Engineer: The target is Calglandulin from Oxyuranus scutellatus scutellatus: MAATLTPEQITEYKGIFEMFDEEGNGLVKTDDLESLMSLIGINPTKRDLANMAKDVDKDKKGTFNCDGFLVLMGIYHEKSKNQDEELRAAFKVFDKEHKGYIEWDTLKYVLMNAGEPLNEHEAELMMKEADKDGDGTIDYEEFVAMMTGESFKLTQ

The starting minibinder is: SFEEVVKKLLRELRKAVKSGDKEKASKLIAEIEKEFKDESDEESSPFVVVVLRLQLFLFKVLLN

The predicted pose of the binder on its target:
Amino acid sequence: MAATLTPEQITEYKGIFEMFDEEGNGLVKTDDLESLMSLIGINPTKRDLANMAKDVDKDKKGTFNCDGFLVLMGIYHEKSKNQDEELRAAFKVFDKEHKGYIEWDTLKYVLMNAGEPLNEHEAELMMKEADKDGDGTIDYEEFVAMMTGESFKLTQ
Amino acid sequence: SFEEVVKKLLRELRKAVKSGDKEKASKLIAEIEKEFKDESDEESSPFVVVVLRLQLFLFKVLLN
Repeated sequence: MAATLTPEQITEYKGIFEMFDEEGNGLVKTDDLESLMSLIGINPTKRDLANMAKDVDKDKKGTFNCDGFLVLMGIYHEKSKNQDEELRAAFKVFDKEHKGYIEWDTLKYVLMNAGEPLNEHEAELMMKEADKDGDGTIDYEEFVAMMTGESFKLTQ
Repeated sequence: SFEEVVKKLLRELRKAVKSGDKEKASKLIAEIEKEFKDESDEESSPFVVVVLRLQLFLFKVLLN
């Protein structure tokens, strides 16, 4: 039931699992889960890691098998895919004409009228900080960067 | 609800930023970020979550 994993992903994750199966018995120590995830390039929060460990080792035997690991990875990717789909869906609400960008005036209006609404001054400050080249638009990559905070490290 | 909790925290964050209380503002930012991490399968729409995150971003910028 790893229906969300591609054959290529399954092959990759099996290979990584086997690297940690030191005894060749099809079992990896649950304490090694963080290292497996790190090798894949995934660094979950301490809370997420604890939940993953609980899910893969429900009987608390201290080990998990490859099938359990693949199920865990399928659940993780489905969750991550759903987040990306949610961000793309949110972008499409702003970009209904499918232009590939959002006008700042549109985003400003939403920020001033939803959530905890910004006042005009606050909205203008956000526009100044986000639209450094002054083109008046936000493409999808800029939108995602604002939402994840990755590129705003560079602007602040 | 998630939405109402975050909106209340953002209101308090705005006040702390305006007053220059950097210690209080930093604590409120951490609380809001915790709420986003702890979000379960609540009924909040993705649109509202996006708006609230962008509003948090602004106040983090203003705090420097």

All structures and binding outcomes here are computed predictions, not measurements.

The first mutant makes binder edits K7M, V51I and F59M, where the old residues touch target G115, A114, and L118 with E122, respectively. What happens?

Analyst: Predicted binding is reduced, so the start remains the baseline. No reliable pose emerges to show why.

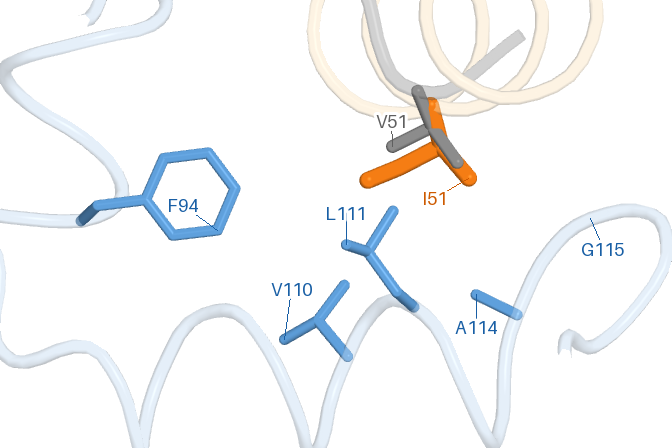
V51I near target V110, L111 and A114, with the old side chain gray, the new one orange and target residues blue. Throughout, dashed lines are the polar contacts of just the one model drawn; the description keeps to bonds found in a majority of the models.

Engineer: What about K7R and S26A? Binder K7 touches target G115, while S26 has no steady contact.

Analyst: Predicted binding is essentially unchanged, and neither edit stays. R7 adds a hydrogen bond to target G115's backbone and a salt bridge to E116, without evident benefit.

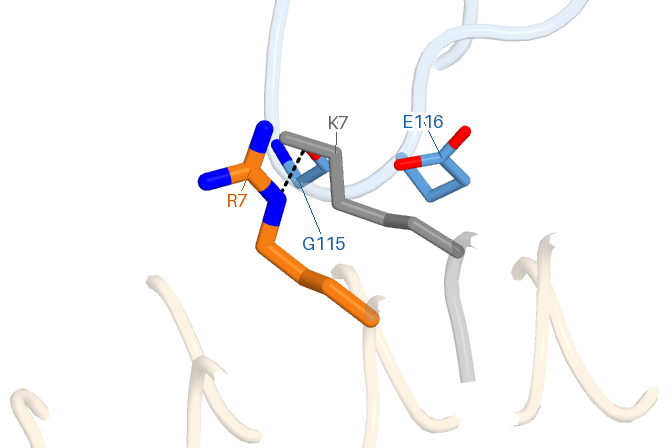
K7R beside target G115 and E116.

Engineer: And V50T with V51I? In binder helix 3, V50 meets target A90 and M147, and V51 meets A114.

Analyst: This scores level with the baseline and is dropped. T50 adds target F143 and I51 adds V110 and L111, but lost packing at binder L52 and F59 may offset that.

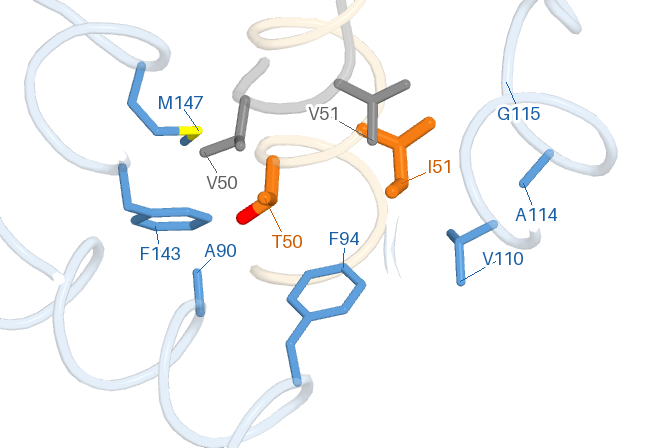
V50T and V51I among target A90, V110, A114, F143 and M147.

Engineer: Next are L54M and Q55R. Binder L54 sits against target L111, M126, M146 and M147; Q55 hydrogen-bonds to the target backbone at L111, A114 and E116.

Analyst: Predicted affinity falls sharply, so the baseline stands. The pose is unresolved. Arginine probably cannot reproduce the bonding of glutamine's amide, which both donates and accepts, though L54M may contribute.

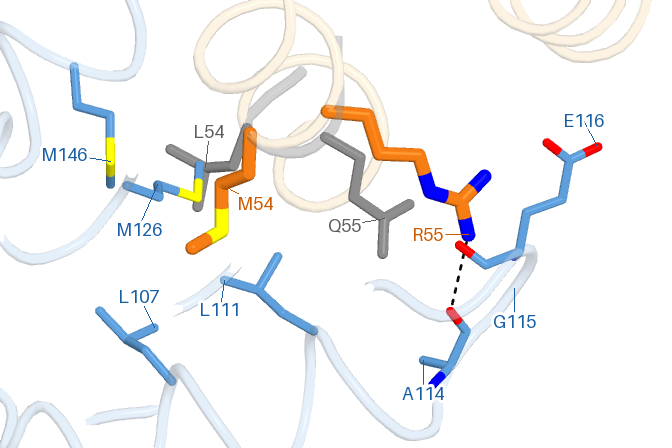
L54M and Q55R near target L111, A114, E116 and M126.

Engineer: How do V51I, F57Y and L58A fare? Binder V51 touches target A114, F57 grazes M126, and L58 contacts L118, E122, L125 and M126.

Analyst: Predicted binding is improved, making this the baseline. I51 adds target V110 and L111, Y57 lies against M126, A130, M146 and F152, and A58 retains L118 and M126. Broader hydrophobic coverage may explain it, but no edit is isolated.

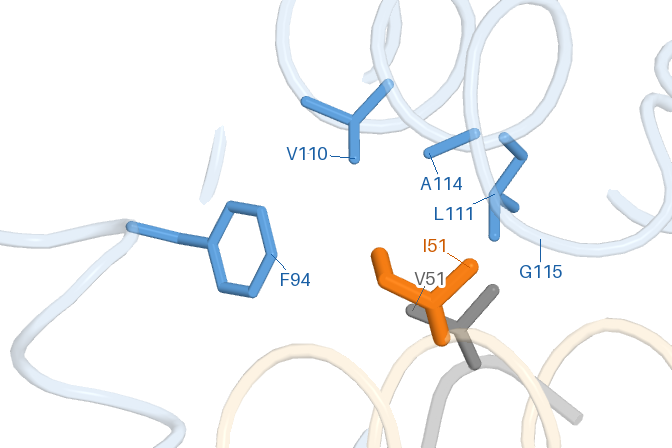
V51I beside target V110, L111 and A114.

Engineer: Now K7M and K24R? Binder K7 rests on target G115; K24 has no regular partner.

Analyst: Predicted affinity holds steady, and both are set aside. M7 still touches target G115, suggesting that this contact needs no charge.

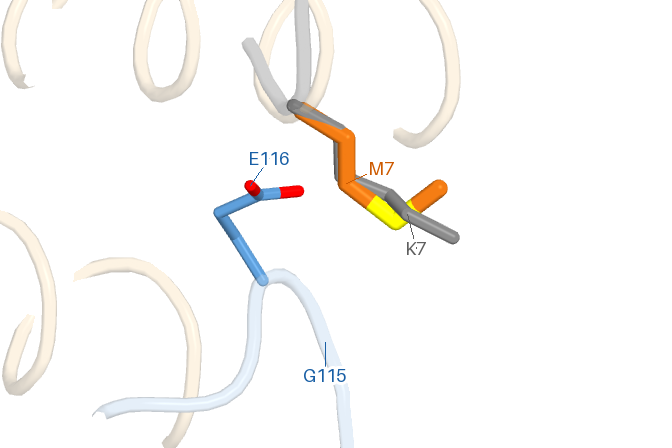
K7M near target G115 and E116.

Engineer: What of L54M and Y57D? Both old residues contact target M126 and M146, with Y57 also reaching A130 and F152.

Analyst: The pair is predicted to destabilize the complex and is discarded. M54 keeps leucine's partners and adds target L107, whereas D57 retains only F152. A short, charged side chain probably suits this nonpolar patch poorly, although L54M could also matter.

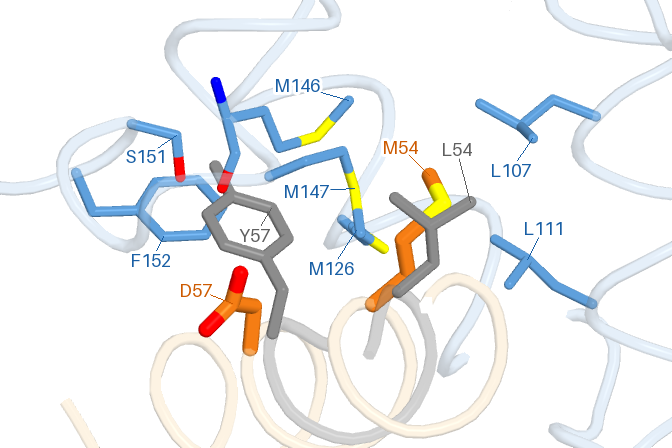
L54M and Y57D among target L107, M126, M146 and F152.

Engineer: Suppose Y57, on that same patch, takes Y57F, alongside S26E at a position without steady contact?

Analyst: The mutant scores about the same, so the baseline stays. F57 loses target A130 but keeps M126, M146 and F152, suggesting that the ring matters more than the hydroxyl.

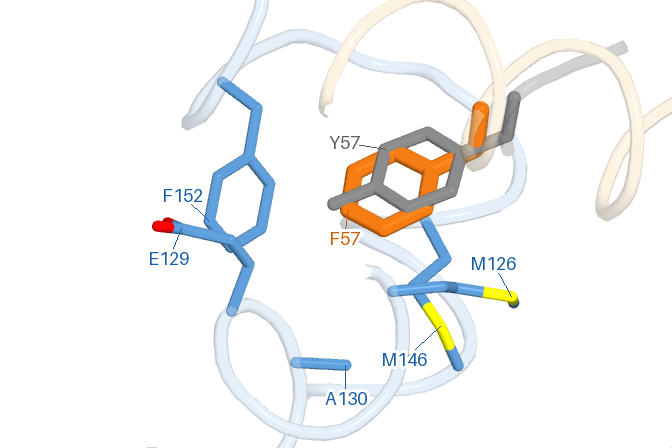
Y57F beside target M126, A130, M146 and F152.

Engineer: And E33W with F59L? Binder E33 has no consistent partner, and F59 touches target L118.

Analyst: Predicted binding is about unchanged, and neither carries forward. W33 reaches target T148 and G149, and L59 switches to E122. Packing lost elsewhere may cancel any gain.

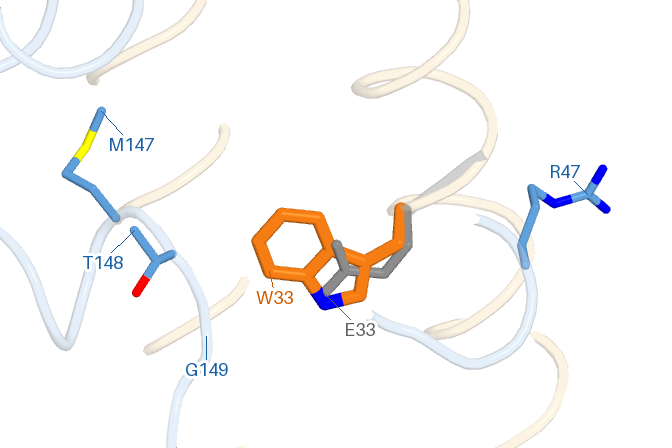
E33W near target T148 and G149.

Engineer: Next come V50T and N64Q. Binder V50 now contacts target A90, F94, F143 and M147, while N64 touches nothing steadily.

Analyst: This scores slightly above the baseline and replaces it. T50 keeps those partners except F94, Q64 brushes target E129, and binder D38 gains a salt bridge to target R47. The source of the small gain is unclear.

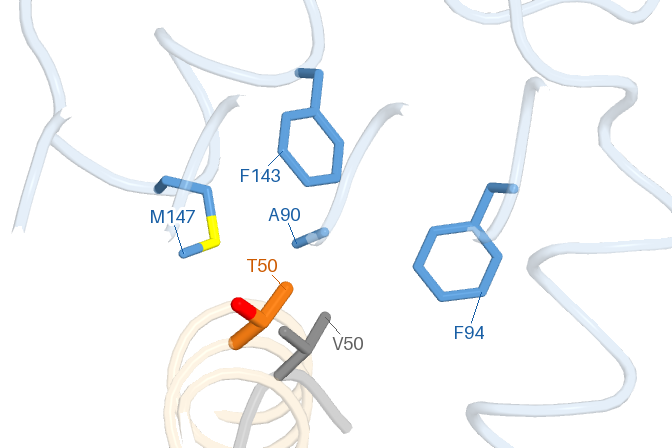
V50T among target A90, F94, F143 and M147.

Engineer: What about R14N, K34E and E42N? In helix 1, R14 forms salt bridges with target E116 and E122 and hydrogen-bonds to P117's backbone. Binder K34 grazes target R47, and E42 lacks steady contact.

Analyst: Predicted affinity falls steeply, and none is kept. N14 only hydrogen-bonds to target E116. Losing arginine's reach and charge plausibly outweighs E34's new salt bridge to target R47.

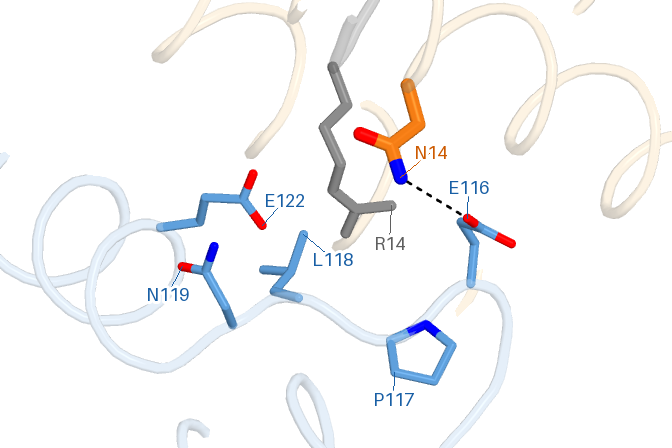
R14N near target E116, P117 and E122.

Engineer: And F47V with A58W? Binder F47 lies on target F94 and V110, and A58 on L118 and M126.

Analyst: It scores far below the baseline, which stays. The pose shifts, with V47 touching only target V93 and W58 adding E122 and L125. Tryptophan may crowd its site while valine underfills the other.

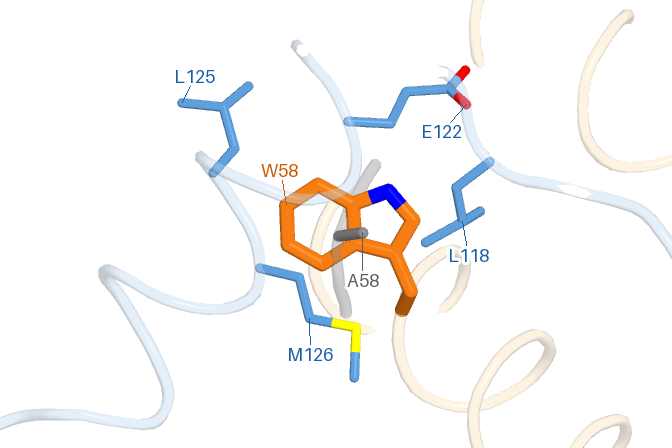
A58W among target L118, E122, L125 and M126.

Engineer: How about F2P and V48L? Neither old residue contacts the target steadily.

Analyst: They are predicted to stabilize the complex, and both join the baseline. P2 has no steady contact, and L48 only skims target G115. Binder L54 gains target F143 and binder L63 gains L154, so the effect may be indirect.

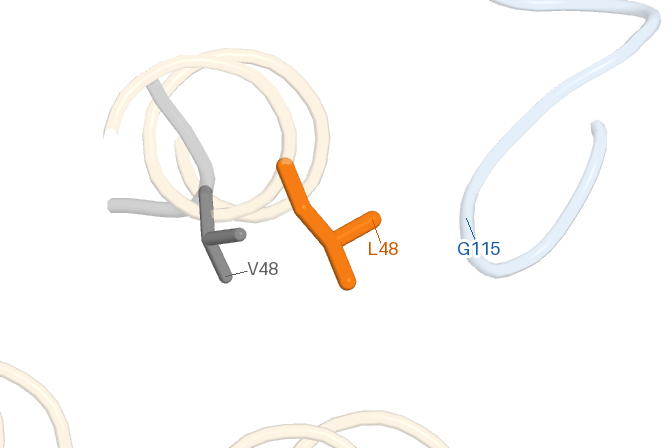
V48L beside target G115.

Engineer: Then I29V and L62Q? Binder I29 touches target L154, and L62 meets E122 and L125.

Analyst: Predicted affinity hardly moves, so neither is adopted. V29 loses its contact and Q62 keeps only target L125, suggesting that the lost contacts are peripheral.

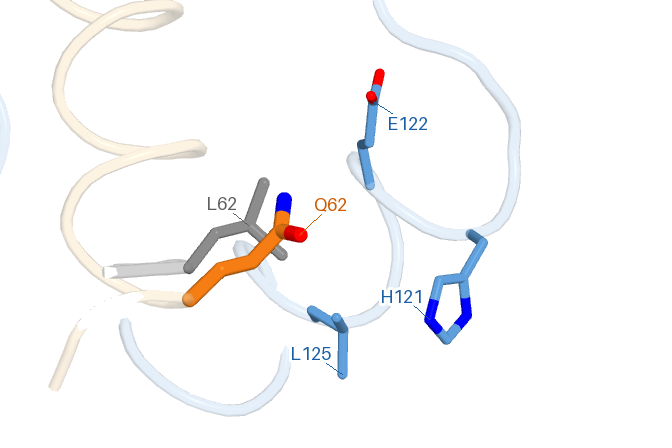
L62Q near target H121, E122 and L125.

Engineer: What do F47L and F59M do? Binder F47 covers target V93, F94 and V110, and F59 touches L118.

Analyst: The mutant roughly ties with the baseline, which remains. L47 merely grazes target V93 and F94, and M59 moves to E122. Neither ring appears essential.

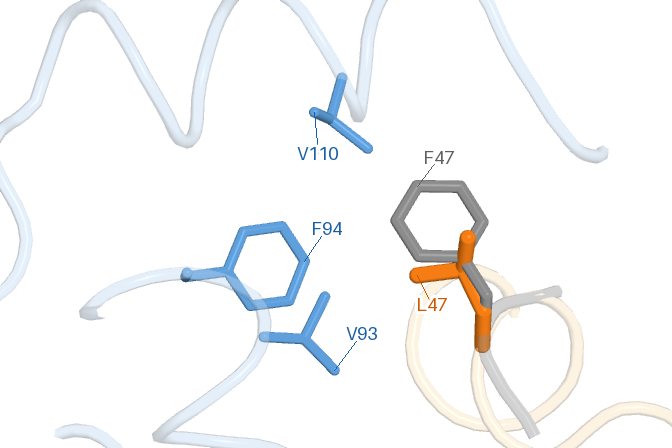
F47L beside target V93, F94 and V110.

Engineer: Consider R14K, I51T and Y57F. Binder R14 bridges target E116 and E122; I51 contacts F94, V110, L111 and A114; Y57 occupies the patch around M146.

Analyst: Predicted binding is greatly reduced, so all are dropped. K14 loses target E122, T51 loses F94 and L111, and F57 keeps tyrosine's partners. Since Y57F is tolerated in another mutant, R14K and I51T are the likelier causes.

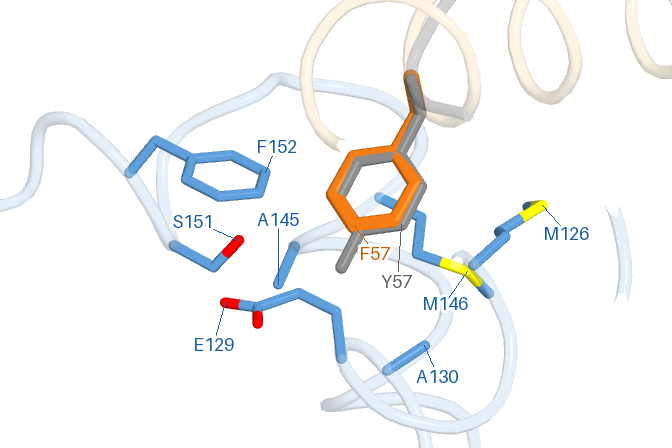
Y57F among target M126, A130, M146 and F152.

Engineer: And T50Y with K60Y? Binder T50 touches target A90, F143 and M147, while K60 touches F152 and L154.

Analyst: This scores below the baseline and is discarded. Y50 loses target F143; Y60 contacts S151 and F152 and hydrogen-bonds to T155. Tyrosine may be too bulky at 50, though either edit could be responsible.

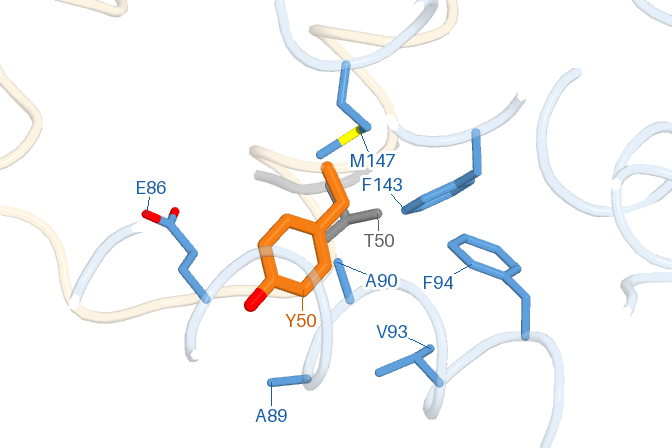
T50Y near target A90, F143 and M147.

Engineer: What if K60Y accompanies Q55Y? Binder K60 rests on target F152 and L154, and Q55 bonds to the backbone of L111, A114 and E116.

Analyst: Predicted affinity falls a long way, leaving the baseline in place. There is no dependable pose, but as with Q55R, losing those backbone hydrogen bonds is a plausible cause.

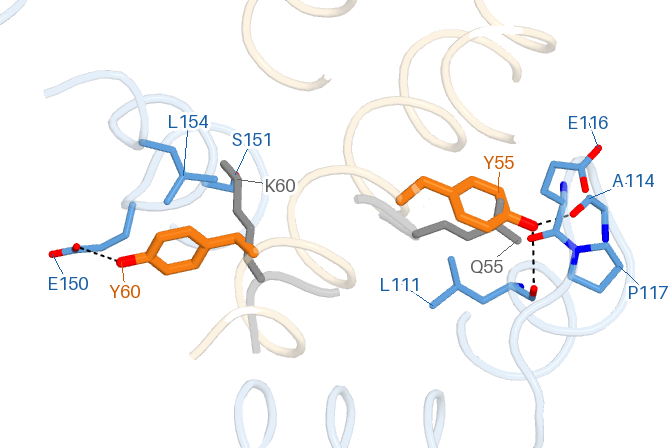
Q55Y and K60Y near target L111, A114, E116 and L154.

Engineer: How about K7H and T50L? Binder K7 meets target G115, and T50 meets A90, F143 and M147.

Analyst: Predicted binding is reduced, and neither stays. H7 adds a hydrogen bond to target E116. L50 gains target F94 while binder F47 and I51 lose it, so leucine may displace its neighbours.

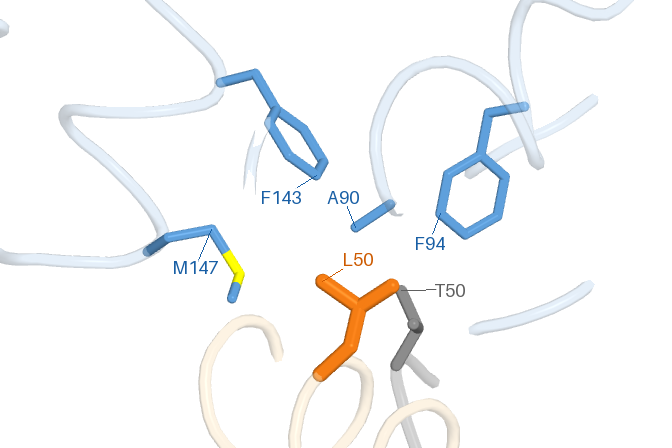
T50L among target A90, F94, F143 and M147.

Engineer: Which design is best overall?

Analyst: The one carrying F2P, V48L, V50T, V51I, F57Y, L58A and N64Q. It scores far above the start, with moderate confidence in its predicted interface: SPEEVVKKLLRELRKAVKSGDKEKASKLIAEIEKEFKDESDEESSPFLVTILRLQLYAFKVLLQ

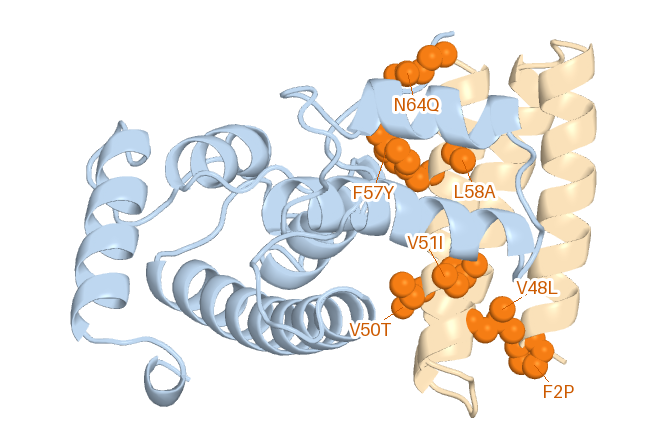
The final complex, with the target pale blue, the binder pale orange and side chains that differ from the start as orange spheres.

Engineer: What does this target want from a binder?

Analyst: The predictions favor a largely hydrophobic helix 3 against the target's methionine-rich surface, with isoleucine at binder position 51, leucine at 54 and an aromatic ring at 57. Compact residues seem to suit 50 and 58, here threonine and alanine. They also favor two polar anchors: binder Q55 for the target backbone at L111, A114 and E116, and binder R14 for both E116 and E122.

Because the edits come in groups, these preferences are inferences. Extra peripheral contacts bring no reliable predicted gain, and the predictions argue against replacing either anchor, enlarging 50, or placing threonine at 51, aspartate at 57 or tryptophan at 58.